The target is a helix-turn-helix domain protein from Planococcaceae.

Target sequence: MKKIQGIENLLIYLNSKECPMTEAQIRNLITLRTIPHSQPFGDMLIFDKDHIDWWVTEQRNQLSRLTE

Starting antibody Fv, numbered sequentially along each chain: VH: EVQLVESGAEVKKPGSSVKVSCKASGGTSSRIFISWVRQAPGQGLEWMGRIDISLGTTRYAQKFQGRVTITADESTSTAYMELSSLRSEDTAVYYCARDLLLFFYFTMAYWGQGTTVTVSS VL: QSALTQPASVSGSLGQSVTISCTGTSSDVEELGPVSWYQQHPGKAPNLMIYDTRRIRGVSNRFSGSKSGNTASLTISGLQAEDEADYYCSSDVDDLVTVFGGGTKLTVL

This is the structural model for those sequences.
């Protein structure tokens, strides 16, 4: 599926990518505007799967660049 | 290469305010988080707060809530820390640090040279 | 002041190993989250050495980090005179607030 609707479904997807998180952590990342998302209608959160994949990879790349 | 340059040393009277600047440059990320950390003579490190330079959003340590104000100028990649109602125990070195957000955890990977603030009558 | 407890001082002889502990006083999760370790020489800014259990690029392989339960540890092997410094751990607590441990002075005998 190209779009992920809601935080619960995002958590399931991230867990399948070996990137487990909590709802509170995702909400903090949304507040910090660091995790790709859109909010087209009221409280509905939409996550593009390709953008989430890129974001996970970028986080892993940053960690690799910082450490040996 | 990441660099953080802080403003020069300050001597202040009790009851006044001080504003320290921290200019960030370099690096590959467009998102810049700056934390402020102070260290009184002979004492440990105290985290004061953090700002996202682009959004202006802040988080403060409870000890400093109400006395510290952290601001930023995104166009110059500069963060500012203002501490009000100064007392002699605010005499310290004030560091800025570039805080890297890795997933959902911060780590202070790059540090400024420190700004000495002396509060005396 | 902090939720992280460090010994005030540790010492070791040249060539030996020392370990500095950093223990959380409260755990809302089963384990301590990622802990950063900083080295600070007198008159200098702190320098990030370890993130979680990983060495920062360019840091000597004599430095290593580990974590078990609510305690993170920094181990320095092959002690050299220049390792004499203050060492701080830090971690994020709830609401993305960062806290430091009280710091540990390492003396090299």
């Amino acid at each position: 599926m190209k779009k992920i609707q809601g935080i619960e479904n995002l958590l399931i997807y991230l867990n399948s990518k070996e990137c487990p998180m909590t709802e509170a952590q995702i909400r903090n990342l949304i507040t910090l505007r660091t995790i790709p998302h859109s909010q087209p209608f009221g409280d509905m959160l939409i996550f593009d799967k390709d953008h989430i994949d890129w974001w996970v990879t970028e986080q892993r790349n940053q960690l690799s660049r910082l450490t040996e | 290469e990441v660099q953080l340059v802080e403003s020069g040393a300050e001597v202040k009277k009790p009851g006044s305010s001080v504003k320290v600047s921290c200019k960030a440059s370099g690096g590959t990320s467009s998102r810049i988080f700056i934390s402020w950390v102070r260290q009184a003579p002979g004492q440990g490190l105290e985290w004061m707060g953090r700002i996202d330079i682009s959004l202006g959003t802040t988080r403060y340590a409870q000890k400093f809530q109400g006395r510290v104000t952290i601001t930023a100028d995104e166009s110059t990649s500069t963060a500012y820390m203002e501490l009000s109602s100064l007392r002699s125990e605010d005499t310290a070195v004030y560091y800025c640090a570039r805080d890297l957000l890795l997933f959902f955890y911060f780590t202070m990977a790059y540090w400024g040279q420190g700004t000495t603030v002396t509060v005396s009558s | 002041q902090s939720a992280l407890t460090q010994p005030a001082s540790v010492s070791g002889s040249l060539g030996q190993s020392v370990t500095i502990s950093c223990t959380g006083t409260s755990s809302d999760v089963e384990e301590l989250g990622p802990v950063s370790w900083y080295q600070q020489h007198p008159g200098k800014a702190p320098n990030l050495m370890i993130y979680d259990t990983r060495r920062i690029r360019g840091v000597s392989n004599r430095f290593s980090g580990s974590k078990s339960g609510n305690t993170a540890s920094l181990t320095i092997s092959g002690l050299q005179a220049e390792d004499e410094a203050d060492y701080y751990c830090s971690s994020d607590v709830d609401d993305l607030v960062t806290v430091f441990g009280g710091g540990t002075k390492l003396t090299v005998l």

Every structure and binding outcome here is a computational estimate, and none has been measured.

## Candidate 1

We begin in CDR-H3 with heavy-chain F104L, and predicted binding is reduced. The phenylalanine lies against target Met21, Gln25 and Leu29. Leucine trades Met21 for Asn28, and nearby heavy-chain Phe106 loses touch with target Leu32, so the cost may come from disturbing the loop's fit. The starting design remains the incumbent, our best so far.

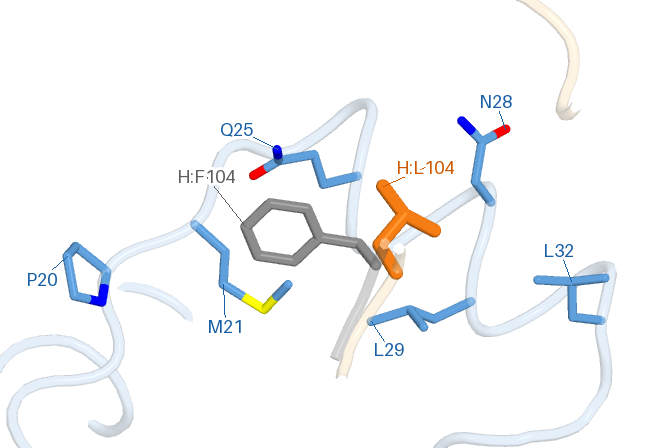
Heavy-chain F104L, with the old side chain gray, the new one orange, and target residues including Met21, Gln25, Asn28 and Leu29 blue. Only one of the repeated predictions is pictured each time, with dashes for its possible hydrogen bonds; only those that persist from model to model count as bonds in the text.

## Candidate 2

Heavy-chain T28Y, in CDR-H1, leaves predicted binding essentially unchanged. Threonine only grazes target Arg65, whereas tyrosine rests against it. The added contact apparently counts for little, and threonine stays.

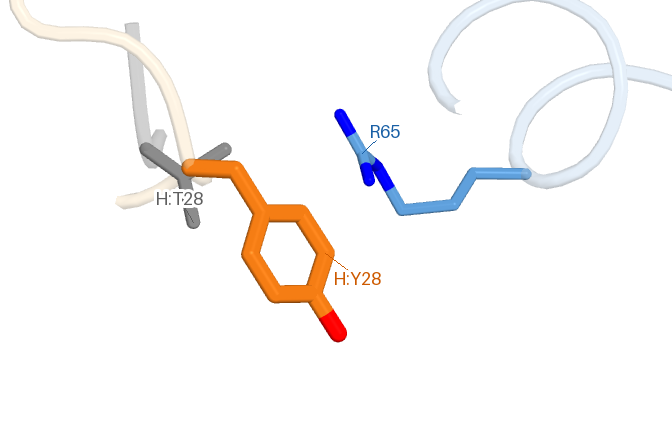
Heavy-chain T28Y beside target Arg65.

## Candidate 3

Now take heavy-chain L102Y and F103G together in CDR-H3. This candidate ranks far lower and is dropped. In the incumbent, Leu102 meets target Gln62 and Leu63, while Phe103 nestles among target Cys19, Met21, Trp55, Gln59 and Arg60. The new complex cannot be modelled with confidence. Losing so well surrounded a ring is a plausible cause, but we cannot separate the two changes.

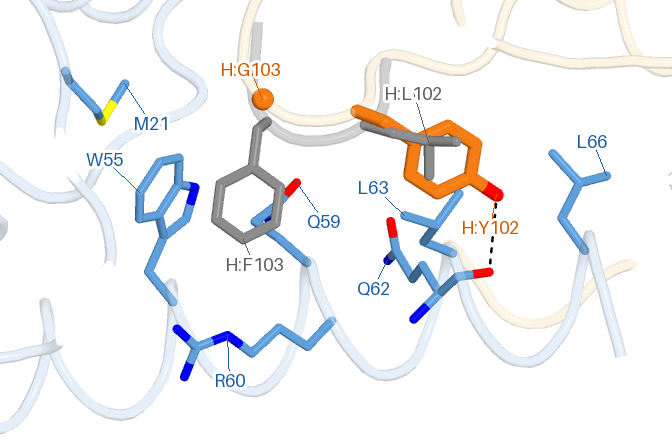
Heavy-chain L102Y and F103G, with target residues including Trp55, Gln59, Gln62 and Leu63.

## Candidate 4

With heavy-chain T28W, the design ranks about the same. Like tyrosine, tryptophan leans on target Arg65. Aromatic rings often pair well with arginine, yet neither offers a predicted advantage here, so we keep the incumbent.

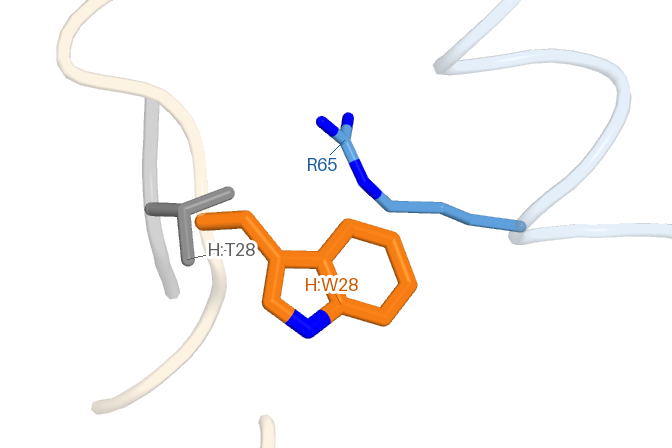
Heavy-chain T28W beside target Arg65.

## Candidate 5

Light-chain I56Y, in CDR-L2, is predicted to impair binding. Both side chains touch target Leu66, and light-chain Tyr51 now reaches it too. However, light-chain Arg55 loses its backbone hydrogen bond to target Glu68. Perhaps the bulkier ring displaces the loop. Isoleucine stays.

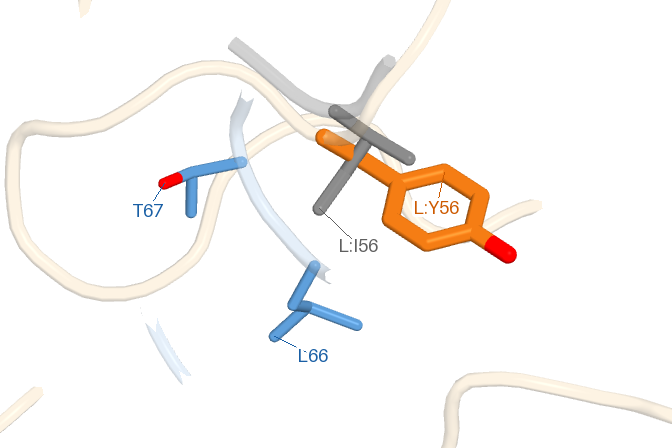
Light-chain I56Y with target Leu66 and Thr67.

## Candidate 6

Here heavy-chain F33N in CDR-H1 accompanies heavy-chain F103I, and predicted binding is sharply reduced. Asn33 gives up faint contacts with target Leu32 and Thr34. Ile103 still touches target Gln59 and keeps its backbone hydrogen bond there, but loses the ring's other partners. The hydrogen bond to the backbone of target Glu68 also passes from light-chain Arg55 to Arg57. Suspicion again falls on removing Phe103, though that change is not isolated. We keep neither.

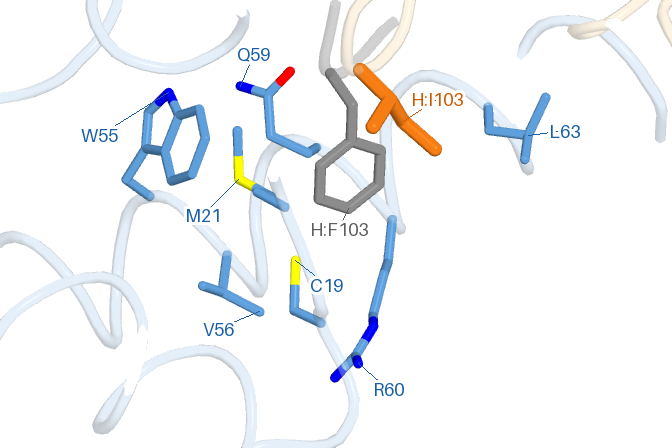
Heavy-chain F103I amid target residues including Cys19, Met21, Trp55, Gln59 and Arg60.

## Candidate 7

Heavy-chain L102I is predicted to improve binding. Isoleucine touches the same helical target residues as leucine, Gln62 and Leu63, while the backbone of heavy-chain Leu101 gains a hydrogen bond to Gln62. Branching closer to the backbone may settle the loop against this helix. This candidate becomes the incumbent.

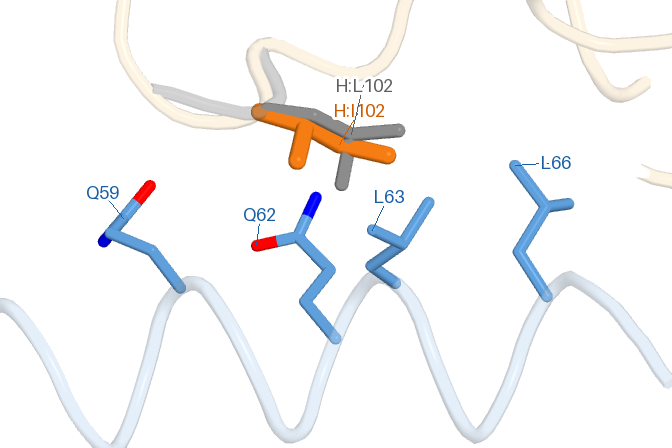
Heavy-chain L102I with target Gln59, Gln62, Leu63 and Leu66.

## Candidate 8

Combine heavy-chain L100I with light-chain R57K, and predicted binding is about unchanged. In CDR-H3, position 100 shifts from target Leu66 to Gln62, and Leu101 loses its new hydrogen bond. In CDR-L2, lysine lacks arginine's hydrogen bonds to the backbone of target Ser64, Arg65 and Thr67. It still lies along that stretch and keeps the backbone bond to Leu66, which may be enough. The incumbent stands.

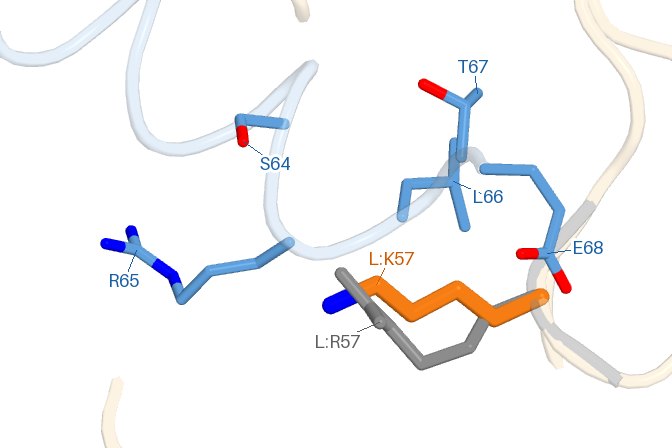
Light-chain R57K alongside target Ser64 through Glu68.

## Candidate 9

Heavy-chain F104A ranks higher and is carried forward. Of the ring's target partners, alanine retains only Gln25, and heavy-chain Phe103 also loses target Met21. These losses do not explain the gain. Since leucine ranks lower here, albeit in an earlier background, smaller is not simply better. Possibly alanine lets the loop settle in a way neither larger residue allows.

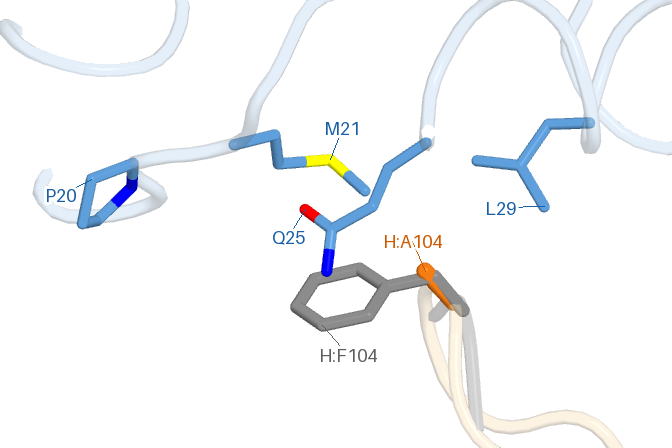
Heavy-chain F104A with target Pro20, Met21, Gln25 and Leu29.

## Candidate 10

Predicted binding holds steady with light-chain R57L. Arginine's hydrogen bond to the backbone of target Arg65 disappears, while leucine touches Glu68 and preserves the backbone bond to Leu66. As with lysine, the main chain seems to matter more than the side chain. We retain arginine.

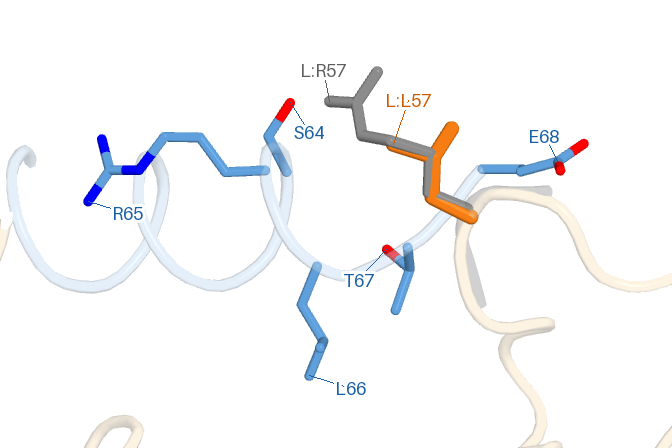
Light-chain R57L alongside target Ser64 through Glu68.

## Candidate 11

Next come heavy-chain Y105D in CDR-H3 and light-chain V93T in CDR-L3, and predicted binding is improved. Tyrosine's hydrogen bond to target Gln25 gives way to a glancing contact, while position 93 has no consistent target contact before or after. Nearby, heavy-chain Ala104 now reaches target Leu29, and the backbone of light-chain Asp94 hydrogen-bonds to target Asn28. The benefit may therefore be indirect, and we cannot assign it to either change. Both enter the incumbent.

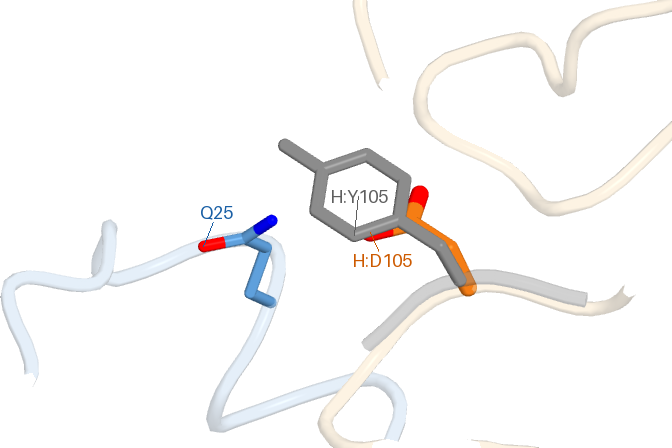
Heavy-chain Y105D beside target Gln25.

## Candidate 12

Heavy-chain L101M, paired with the light-chain framework change Y51F, ranks about level with the incumbent. Methionine exchanges target Thr34 and the hydrogen bond to Gln62 for contacts with Leu29 and Leu32. Phe51 keeps target Leu63 but releases Leu66, which heavy-chain Ile102 picks up. These largely hydrophobic exchanges may cancel out, and neither change is kept.

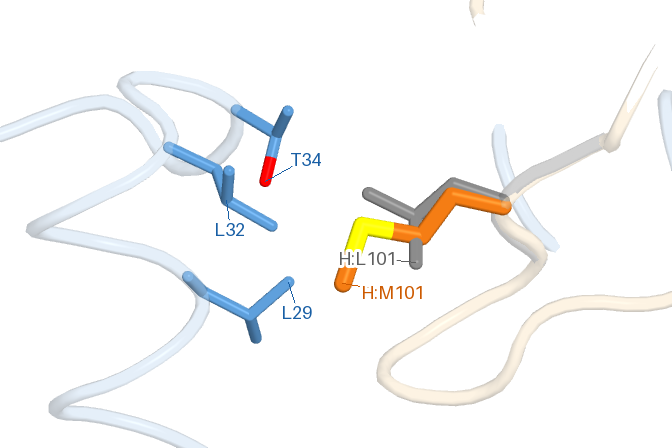
Heavy-chain L101M with target Leu29, Leu32 and Thr34.

## Candidate 13

In CDR-H1, heavy-chain R31Q leaves predicted binding much the same. Arginine hydrogen-bonds to the backbone of target Leu32 and Arg33, whereas glutamine merely brushes Leu32 and Thr34. Those bonds may be worth little, or a new contact between light-chain Leu48 and target Leu66 may compensate. Arginine remains.

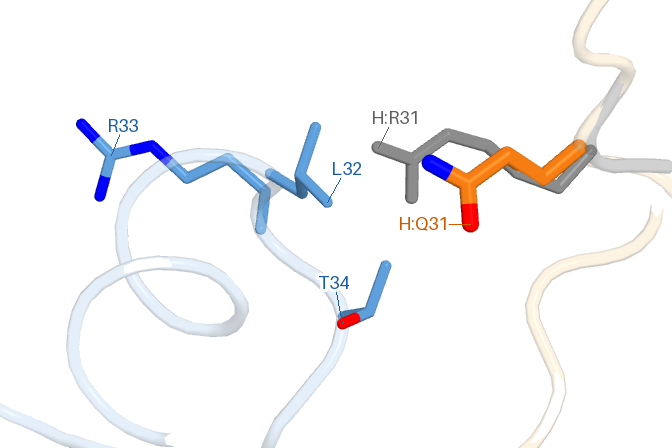
Heavy-chain R31Q with target Leu32, Arg33 and Thr34.

## Candidate 14

Together, heavy-chain L100V and F106L are predicted to impair binding. Valine leaves target Leu66 and only skims Gln62, while Leu106 fails to hold the ring's contact with target Leu32. Although heavy-chain Ile102 reaches Leu66, the smaller side chains probably cover these hydrophobic residues less well. Either change could be responsible, and both are dropped.

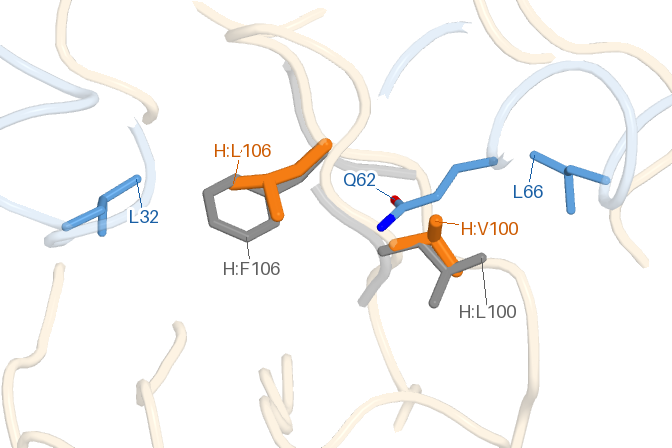
Heavy-chain L100V and F106L with target Leu32, Gln62 and Leu66.

## Candidate 15

Light-chain R55T makes no appreciable difference to predicted binding. The backbone hydrogen bond to target Glu68 goes, and threonine scarcely reaches Thr67. That bond thus looks dispensable, so its loss alone is unlikely to explain the result for light-chain I56Y. The incumbent stays.

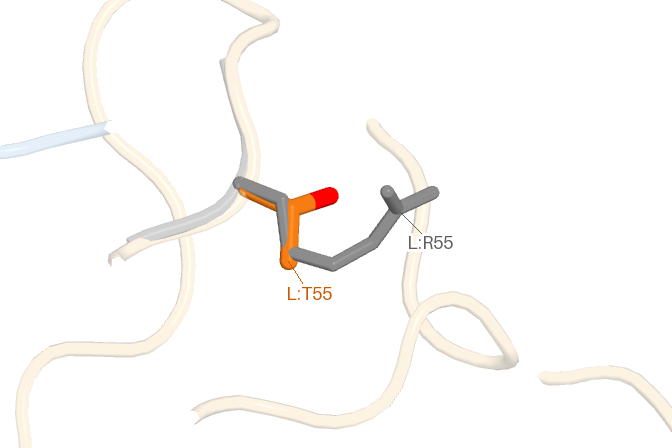
Light-chain R55T, with no target residue near enough to draw.

## The overall best design

The best design is candidate 11, carrying heavy-chain L102I, F104A and Y105D with light-chain V93T. It ranks far higher than the start, and its interface is predicted with confidence.

Final sequence: VH: EVQLVESGAEVKKPGSSVKVSCKASGGTSSRIFISWVRQAPGQGLEWMGRIDISLGTTRYAQKFQGRVTITADESTSTAYMELSSLRSEDTAVYYCARDLLIFADFTMAYWGQGTTVTVSS VL: QSALTQPASVSGSLGQSVTISCTGTSSDVEELGPVSWYQQHPGKAPNLMIYDTRRIRGVSNRFSGSKSGNTASLTISGLQAEDEADYYCSSDTDDLVTVFGGGTKLTVL

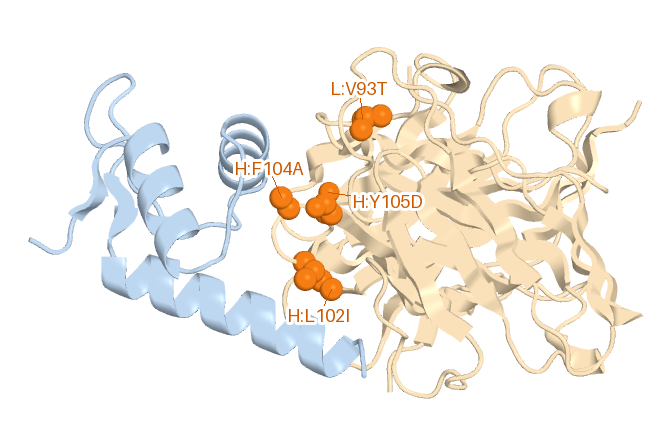
The final complex, with the target pale blue, the binder pale orange and side chains that differ from the start as orange spheres.

So what does this target want? The predictions favor a largely hydrophobic CDR-H3 against its helices. On the heavy chain, that means an aromatic Phe103 beside target Trp55 and Gln59, a branched Ile102 against Gln62 and Leu63, and a small Ala104 facing Gln25 and Leu29. Heavy-chain Leu100 and Phe106 cover target Leu66 and Leu32, and heavy-chain Asp105 is favored together with light-chain Thr93.

Along the target's C-terminal end, the predictions favor aliphatic light-chain Ile56 against Leu66, while light-chain position 57 supplies a backbone hydrogen bond and tolerates several side chains. Aromatics at heavy-chain position 28 add nothing evident. Avoid tyrosine at light-chain position 56 and leucine at heavy-chain position 104. On the evidence of paired changes, also avoid replacing heavy-chain Phe103 or shrinking Leu100 and Phe106 together.